Engineer: The target is thioredoxin-related transmembrane protein 2, and the binder is a nanobody, numbered sequentially along its chain.

Target: GSSGSSGYIKYFNDKTIDEELERDKRVTWIVEFFANWSNDCQSFAPIYADLSLKYNCTGLNFGKVDVGRYTDVSTRYKVSTSPLTKQLPTLILFQGGKEAMRRPQIDKKGRAVSWTFSEENVIREFNLNELSGPSSG

Starting binder: EVQLVESGGGLVQTGDSLRLSCAASGSDISDAIVAWFRQAPGKQRELVARVVTEDDIDYADFAKVRFTISRDTAKQTVYLQMSSLRPEDTAVYYCAVYLDDKDYWGQGTQVTVSS

A model of the two together, with the target as the first chain:
Amino acid sequence: GSSGSSGYIKYFNDKTIDEELERDKRVTWIVEFFANWSNDCQSFAPIYADLSLKYNCTGLNFGKVDVGRYTDVSTRYKVSTSPLTKQLPTLILFQGGKEAMRRPQIDKKGRAVSWTFSEENVIREFNLNELSGPSSG
Amino acid sequence: EVQLVESGGGLVQTGDSLRLSCAASGSDISDAIVAWFRQAPGKQRELVARVVTEDDIDYADFAKVRFTISRDTAKQTVYLQMSSLRPEDTAVYYCAVYLDDKDYWGQGTQVTVSS
Repeated sequence: GSSGSSGYIKYFNDKTIDEELERDKRVTWIVEFFANWSNDCQSFAPIYADLSLKYNCTGLNFGKVDVGRYTDVSTRYKVSTSPLTKQLPTLILFQGGKEAMRRPQIDKKGRAVSWTFSEENVIREFNLNELSGPSSG
Repeated sequence: EVQLVESGGGLVQTGDSLRLSCAASGSDISDAIVAWFRQAPGKQRELVARVVTEDDIDYADFAKVRFTISRDTAKQTVYLQMSSLRPEDTAVYYCAVYLDDKDYWGQGTQVTVSS
């Protein structure tokens, strides 16, 4: 088997994304919305995989969903798949089953506010150290 | 409701310059995202250049030195100035506009660069 050892990223389809976000609202989810044809998504993939290995825990899980394949997810979560809008990839943090934040941020005209998908930026701006933080205290 | 008509393509030689034009009608594109894409036979359509805002312009690596995208809002026209053309630039070039949550595409203009 080749799929089960790929780490801690759950692949969602159009049904399972809603189901998993609602299953246990104590679990915080970070979810990448991607399309296989997007070069930016391809460049981010190894970074996202590494982050999942470092930060996945009981309270913080990592997912991804192919919005190029499941276009109704694009509509429901308001992630444009247009090659013009620069919204791929989009990372959304869900707390309590509800969106808490996303990157890139989207302006009033549907344009992505420039944001670099680096490991450092994701850790800092999604506060991954605090969300997965050790219960040492 | 946005209609896009490309022009300016043709057969040119290696090293030539060429300016593509994209006339927009039907709606005001002054605040739209505008772009040029190209598609060579047997390849996926690829971004050439995109204007997200006046201060946020993206170029593909092959284009960033040799091509310039611009917009004339008075004429409602988007341009692609291409210089130092190479046979590898041979493709159908498409104008594209994102406005009001919709993508609009032209029918494309053929650029063929001979050696």

Where is the site?

Analyst: On target loops spanning S82 to K86 and K109 to S114, which mix an exposed leucine, small polar residues and positive charges. All structures and binding outcomes here are computed, not measured.

Engineer: If we introduce A35T/Y98Q, should we expect improvement?

Analyst: No, expect a steep decline. The binder's Y98, in CDR3, rests against the target's S82, L84 and T85, while A35 in CDR1 grazes L84. Losing the ring or crowding the leucine could explain why no reliable pose emerges. The starting binder remains our template, the best design so far.

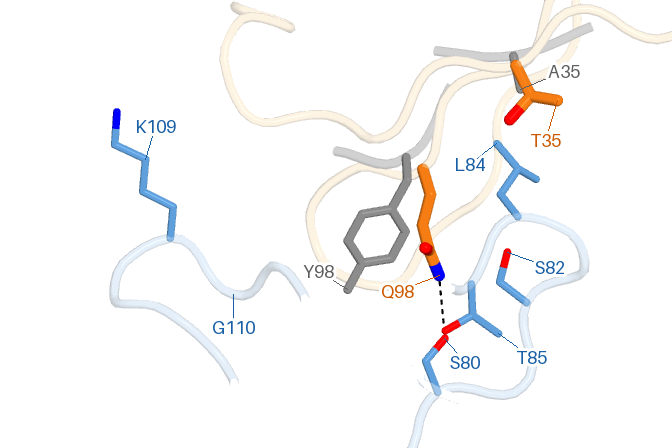
Y98Q and A35T near target S82, L84 and T85, with old side chains gray, new ones orange and target residues blue. Here and below, any dashes link polar atoms that lie close in one sampled model; the description keeps to bonds found in a majority of the models.

Engineer: Does D31Q/D103I make a better binder?

Analyst: No, a far worse one is predicted, with no dependable placement. D31 in CDR1 forms a salt bridge with target K109, and D103 in CDR3 hydrogen-bonds to target S82. Glutamine lacks the charge, and isoleucine's side chain cannot hydrogen-bond.

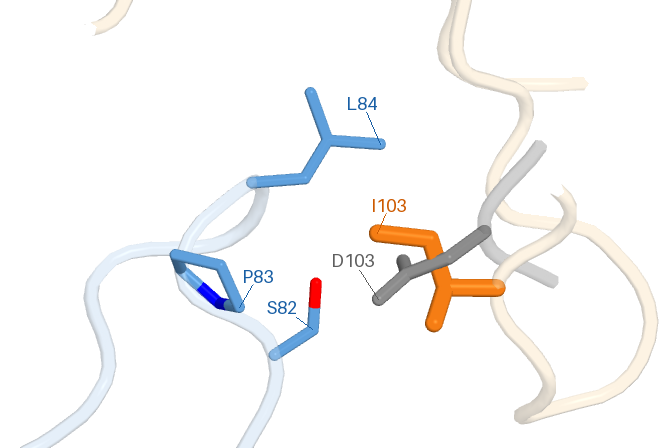
D103I beside target S82, P83 and L84.

Engineer: Is I33T/D58Y going to bind worse?

Analyst: Yes, far worse in the prediction, and its pose is uncertain. I33 in CDR1 lies against target L84, T85 and R111, while D58 in CDR2 pairs with target K86. The mutant gives up both hydrophobic surface and a salt bridge.

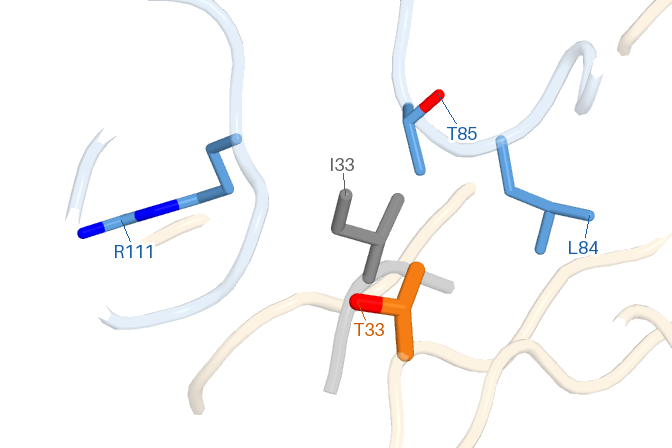
I33T beside target L84, T85 and R111.

Engineer: Should we expect I33H/D58A to help?

Analyst: No, expect a large decline, again without a trustworthy pose. Histidine puts a polar ring where isoleucine meets target L84, and alanine cannot pair with K86. Either could be responsible.

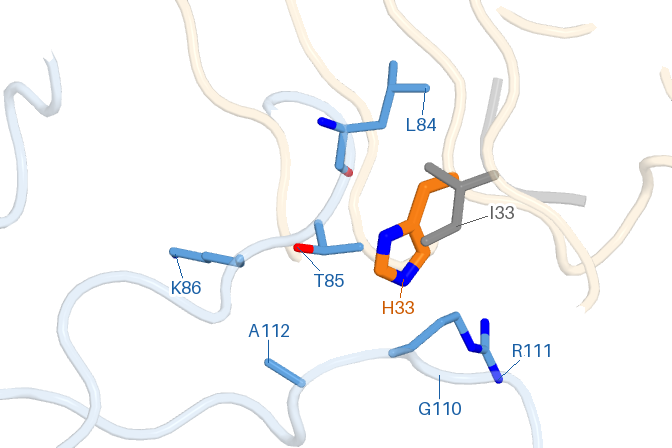
I33H among target L84, T85, K86 and R111.

Engineer: Does V52L/Y98H make a better binder?

Analyst: Yes, it is predicted to, and it becomes the template. In CDR2, V52 touches target K86, and the longer leucine reaches T85 too. H98 keeps a ring against L84 and T85 but leaves S82. The binder's D56 also gains a hydrogen bond to target S114. The fit may be snugger, though neither change can be credited alone.

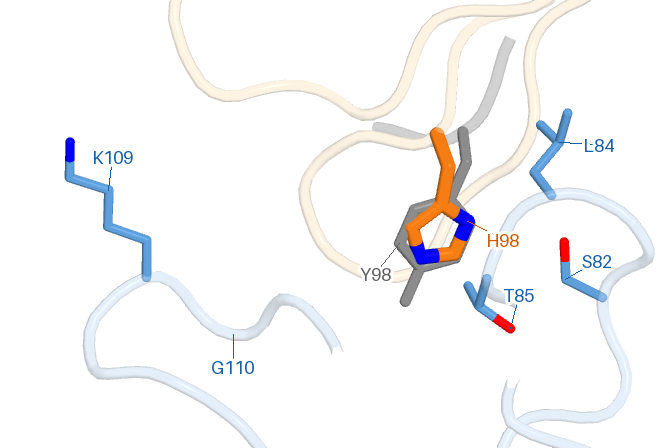
Y98H beside target S82, L84 and T85.

Engineer: Will I33T/A96M bind worse?

Analyst: Yes, much worse by prediction, with no settled pose. I33 and CDR3's A96 both contact target L84. Threonine offers it less hydrophobic surface, and methionine may not fit in alanine's space.

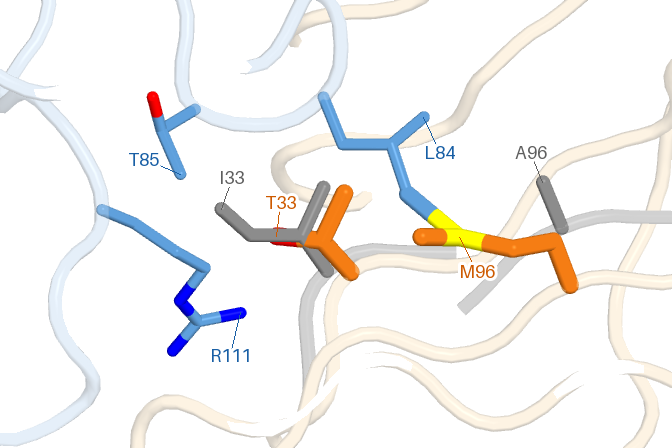
I33T and A96M near target L84, T85 and R111.

Engineer: With T53F/H98I, should we expect improvement?

Analyst: No, expect a sharp drop and no credible pose. T53 in CDR2 leans on target R111, where phenylalanine may be too bulky. Isoleucine also replaces the flat ring against L84 and T85 with a branched shape.

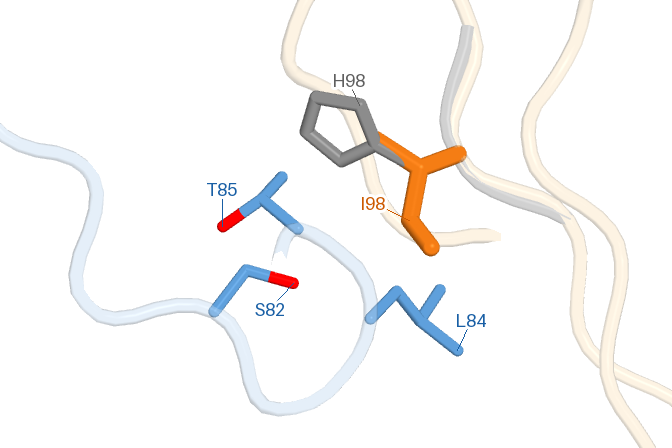
H98I laid onto the template's pose, beside target S82, L84 and T85.

Engineer: Is D31P/T53L a better binder?

Analyst: No, it is predicted to be worse. P31 loses the salt bridge to target K109 and makes no lasting contact, while L53 touches K109 instead of R111. The binder's framework W105 reaches L84, but D56 loses its bond to S114, and D58 and D103 lose packing on K86 and L84. The new contacts apparently fail to compensate.

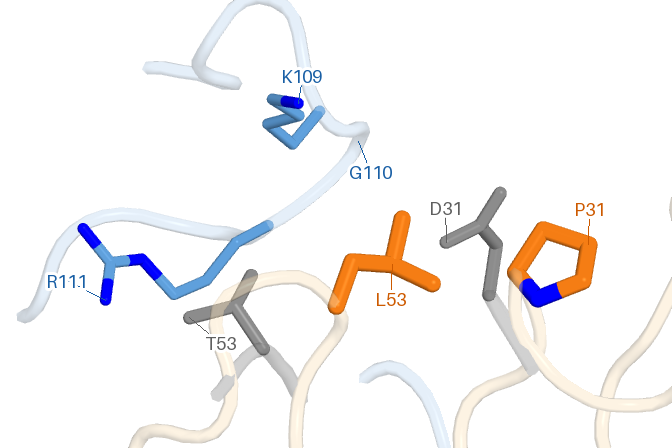
T53L and D31P near target K109 and R111, with the old binder laid onto the new pose.

Engineer: Is D58G/D103R going to bind worse?

Analyst: Yes, far worse as modelled, with no reliable placement. Glycine removes the salt bridge to target K86. Arginine replaces an aspartate that bonds to S82 and, in this template, touches L84, bringing bulk and positive charge toward already basic loops.

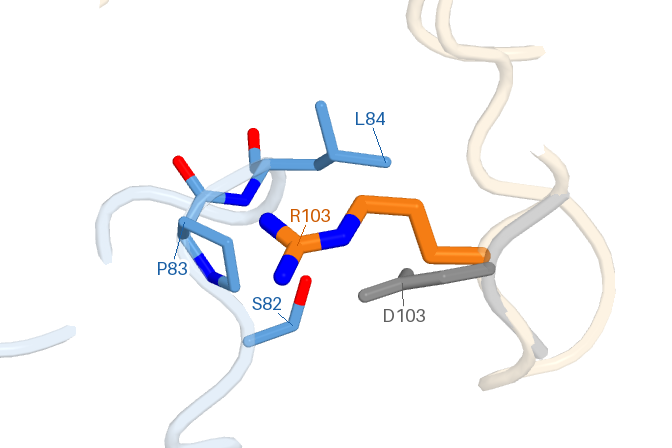
D103R laid onto the template's pose, beside target S82, P83 and L84.

Engineer: If we introduce D58E/H98K, should the binder improve?

Analyst: No, expect a large decline and an unresolved pose. Glutamate keeps the charge facing target K86 but lengthens the side chain. Lysine trades the ring for a flexible cation, plausibly a poor neighbour for L84.

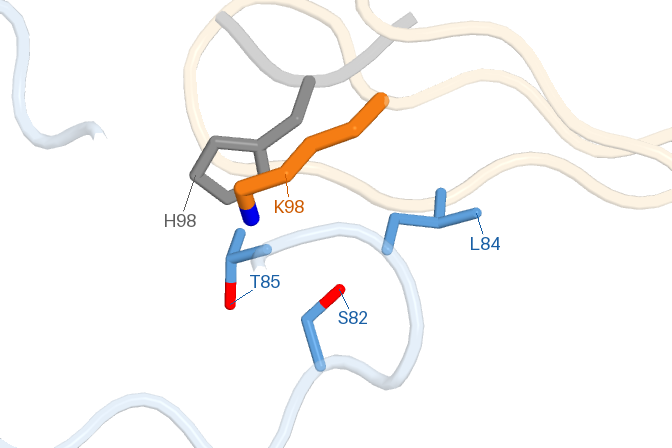
H98K beside target S82, L84 and T85.

Engineer: Does I33L/D58E make a better binder?

Analyst: No, the prediction is far worse. L33 still meets target L84 and T85, and E58 still pairs with K86, but it also approaches the target's negative D40. The binder's A35 gains contact with L84, while T53 leaves R111 and D103 leaves L84. Repulsion or altered shape may contribute, though these modest shifts hardly explain so large a drop.

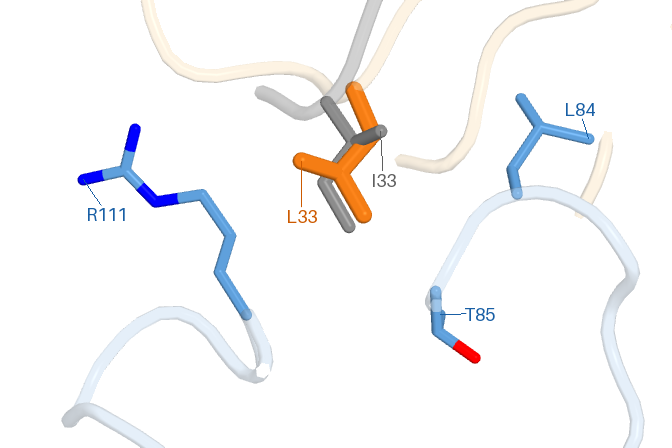
I33L beside target L84, T85 and R111.

Engineer: Will D31L/D103L bind worse?

Analyst: Yes, it is predicted to be much worse, with no convincing pose. Leucines can supply neither the salt bridge to target K109 nor the hydrogen bond to S82, and extra hydrophobic surface seems no substitute.

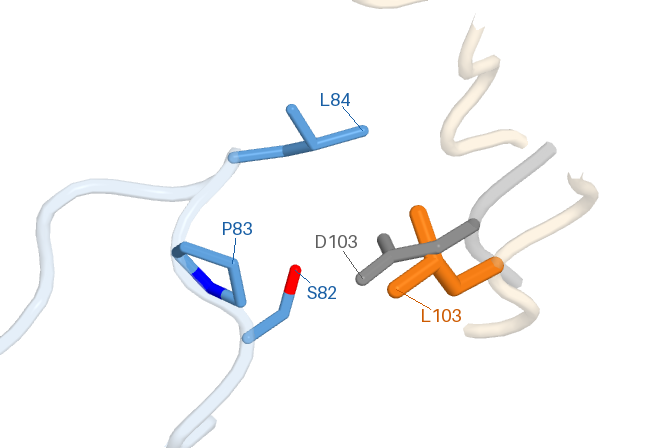
D103L beside target S82, P83 and L84.

Engineer: Should we expect improvement from D31F/R50H?

Analyst: No, expect a steep decline. F31 only brushes target K109, without the salt bridge. In CDR2, R50 hydrogen-bonds to the target's P83 backbone, whereas H50 bonds to that of L84, and both touch L84 and K86. The binder gains contacts from I33 and L52 to R111 and from W105 to L84, but loses T53's contact with R111, D56's bond to S114 and D58's packing on K86. Removing the positive charge beside K86 apparently cannot offset the losses.

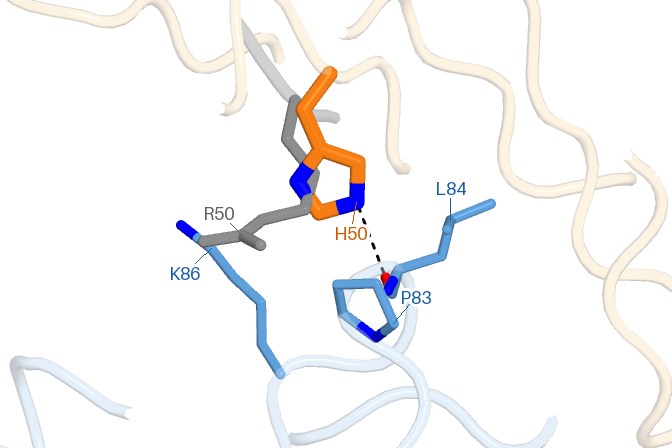
R50H beside target P83, L84 and K86.

Engineer: Does L52T/A96M improve the binder?

Analyst: No, it is computed to be far worse and cannot be placed reliably. Threonine shortens the side chain lying along target T85 and K86, and methionine may again crowd L84.

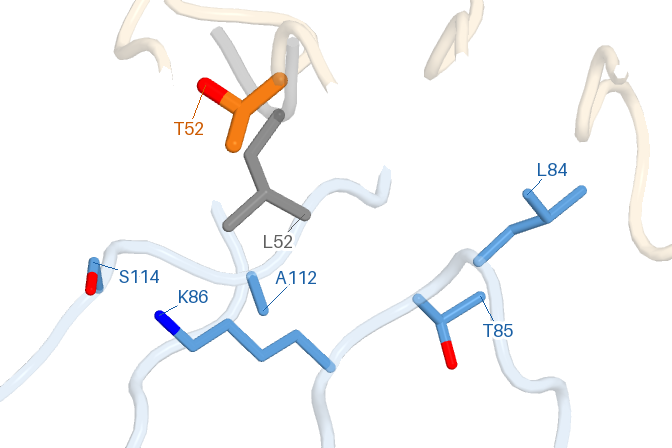
L52T laid onto the template's pose, near target T85, K86 and S114.

Engineer: Is I33V/R50Y going to bind worse?

Analyst: Yes, the prediction is far worse, with no firm pose. Valine trims the surface against target L84 and T85, and a rigid tyrosine may not reproduce arginine's bond to the P83 backbone.

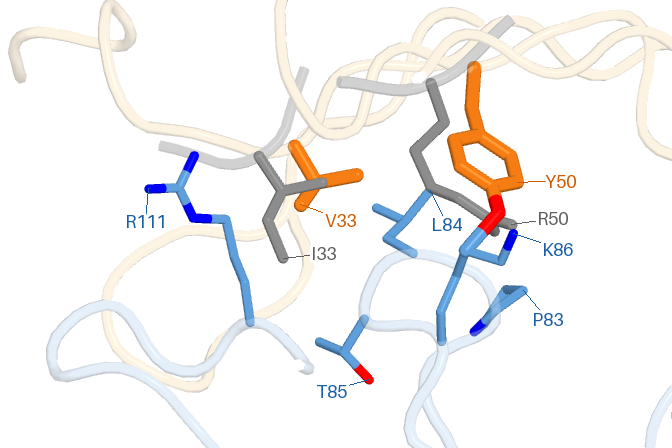
R50Y and I33V near target P83, L84, T85 and K86.

Engineer: With D58Y/D103L, should we expect improvement?

Analyst: No, expect a large decline and no dependable pose. Larger, uncharged residues replace the aspartates paired with target K86 and S82, probably costing both polar links.

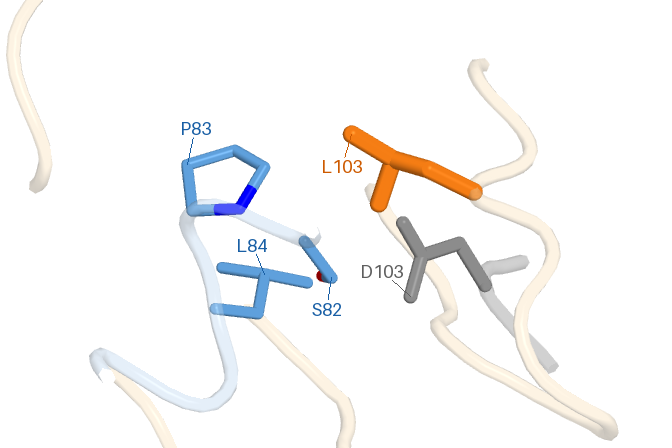
D103L near target S82, P83 and L84.

Engineer: Does A35S/T53S make a better binder?

Analyst: Yes, by prediction it does, and it becomes the template. S35 grazes target L84 as alanine does, and S53 touches R111 more lightly than threonine. W105 gains contact with L84, while I33 leaves it, and D58 loses packing on K86 but keeps its salt bridge. Small side chains may let the binder settle differently, but the contacts don't clearly explain the gain.

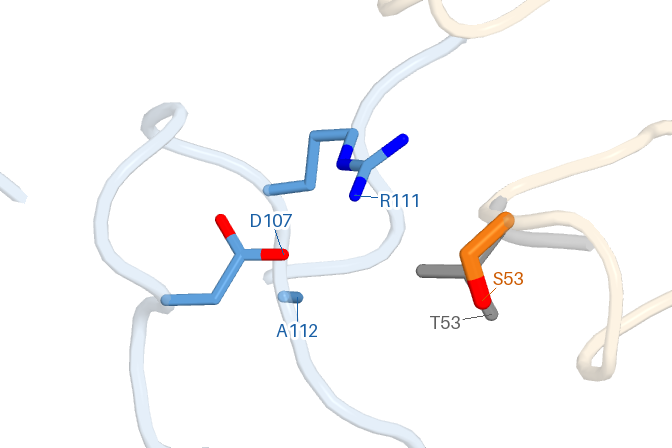
T53S near target D107, R111 and A112.

Engineer: Will L52W/S53E bind worse?

Analyst: Yes, much worse in the model, with no trustworthy pose. Tryptophan may be too large for leucine's place against target K86. Glutamate could in principle pair with R111, but it also adds bulk.

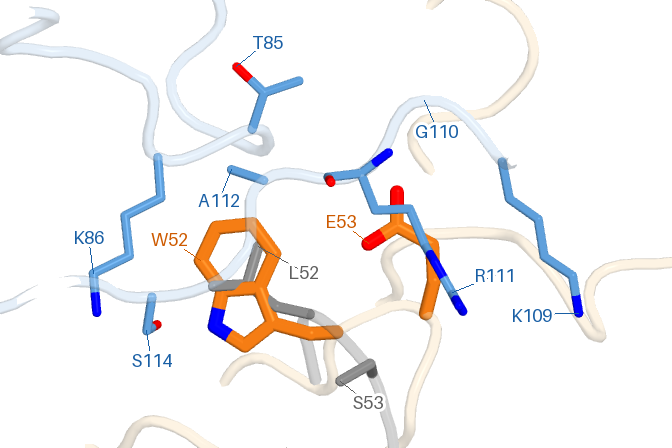
L52W and S53E laid onto the template's pose, near target K86, K109 and R111.

Engineer: Which design is best overall?

Analyst: The one carrying A35S/V52L/T53S/Y98H. It is predicted to bind far better than the start, with moderate confidence in its interface.

Final binder: EVQLVESGGGLVQTGDSLRLSCAASGSDISDAIVSWFRQAPGKQRELVARVLSEDDIDYADFAKVRFTISRDTAKQTVYLQMSSLRPEDTAVYYCAVHLDDKDYWGQGTQVTVSS

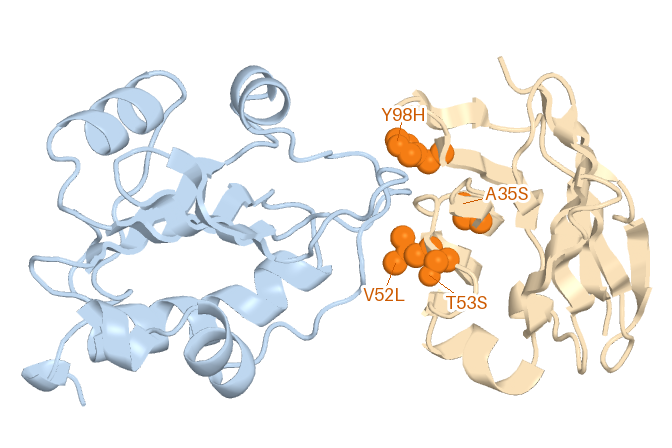
The whole final complex, with the target pale blue, the binder pale orange and the changed side chains as orange spheres.

Engineer: What does this target want from a binder?

Analyst: The predictions favor surrounding target L84 with the binder's F37, small A96, H98 and W105, with I33 alongside on T85 and R111. They favor aspartates at binder positions 31, 58 and 103, facing target K109, K86 and S82, plus D56 bonding to S114 and R50 to the P83 backbone. Leucine suits position 52, against K86, and small serines suit 35 and 53.

They argue against replacing those paired aspartates, altering I33 or R50, losing the ring at 98, or adding bulk at 53 or 96. Because every mutant pairs its changes, each preference is an inference.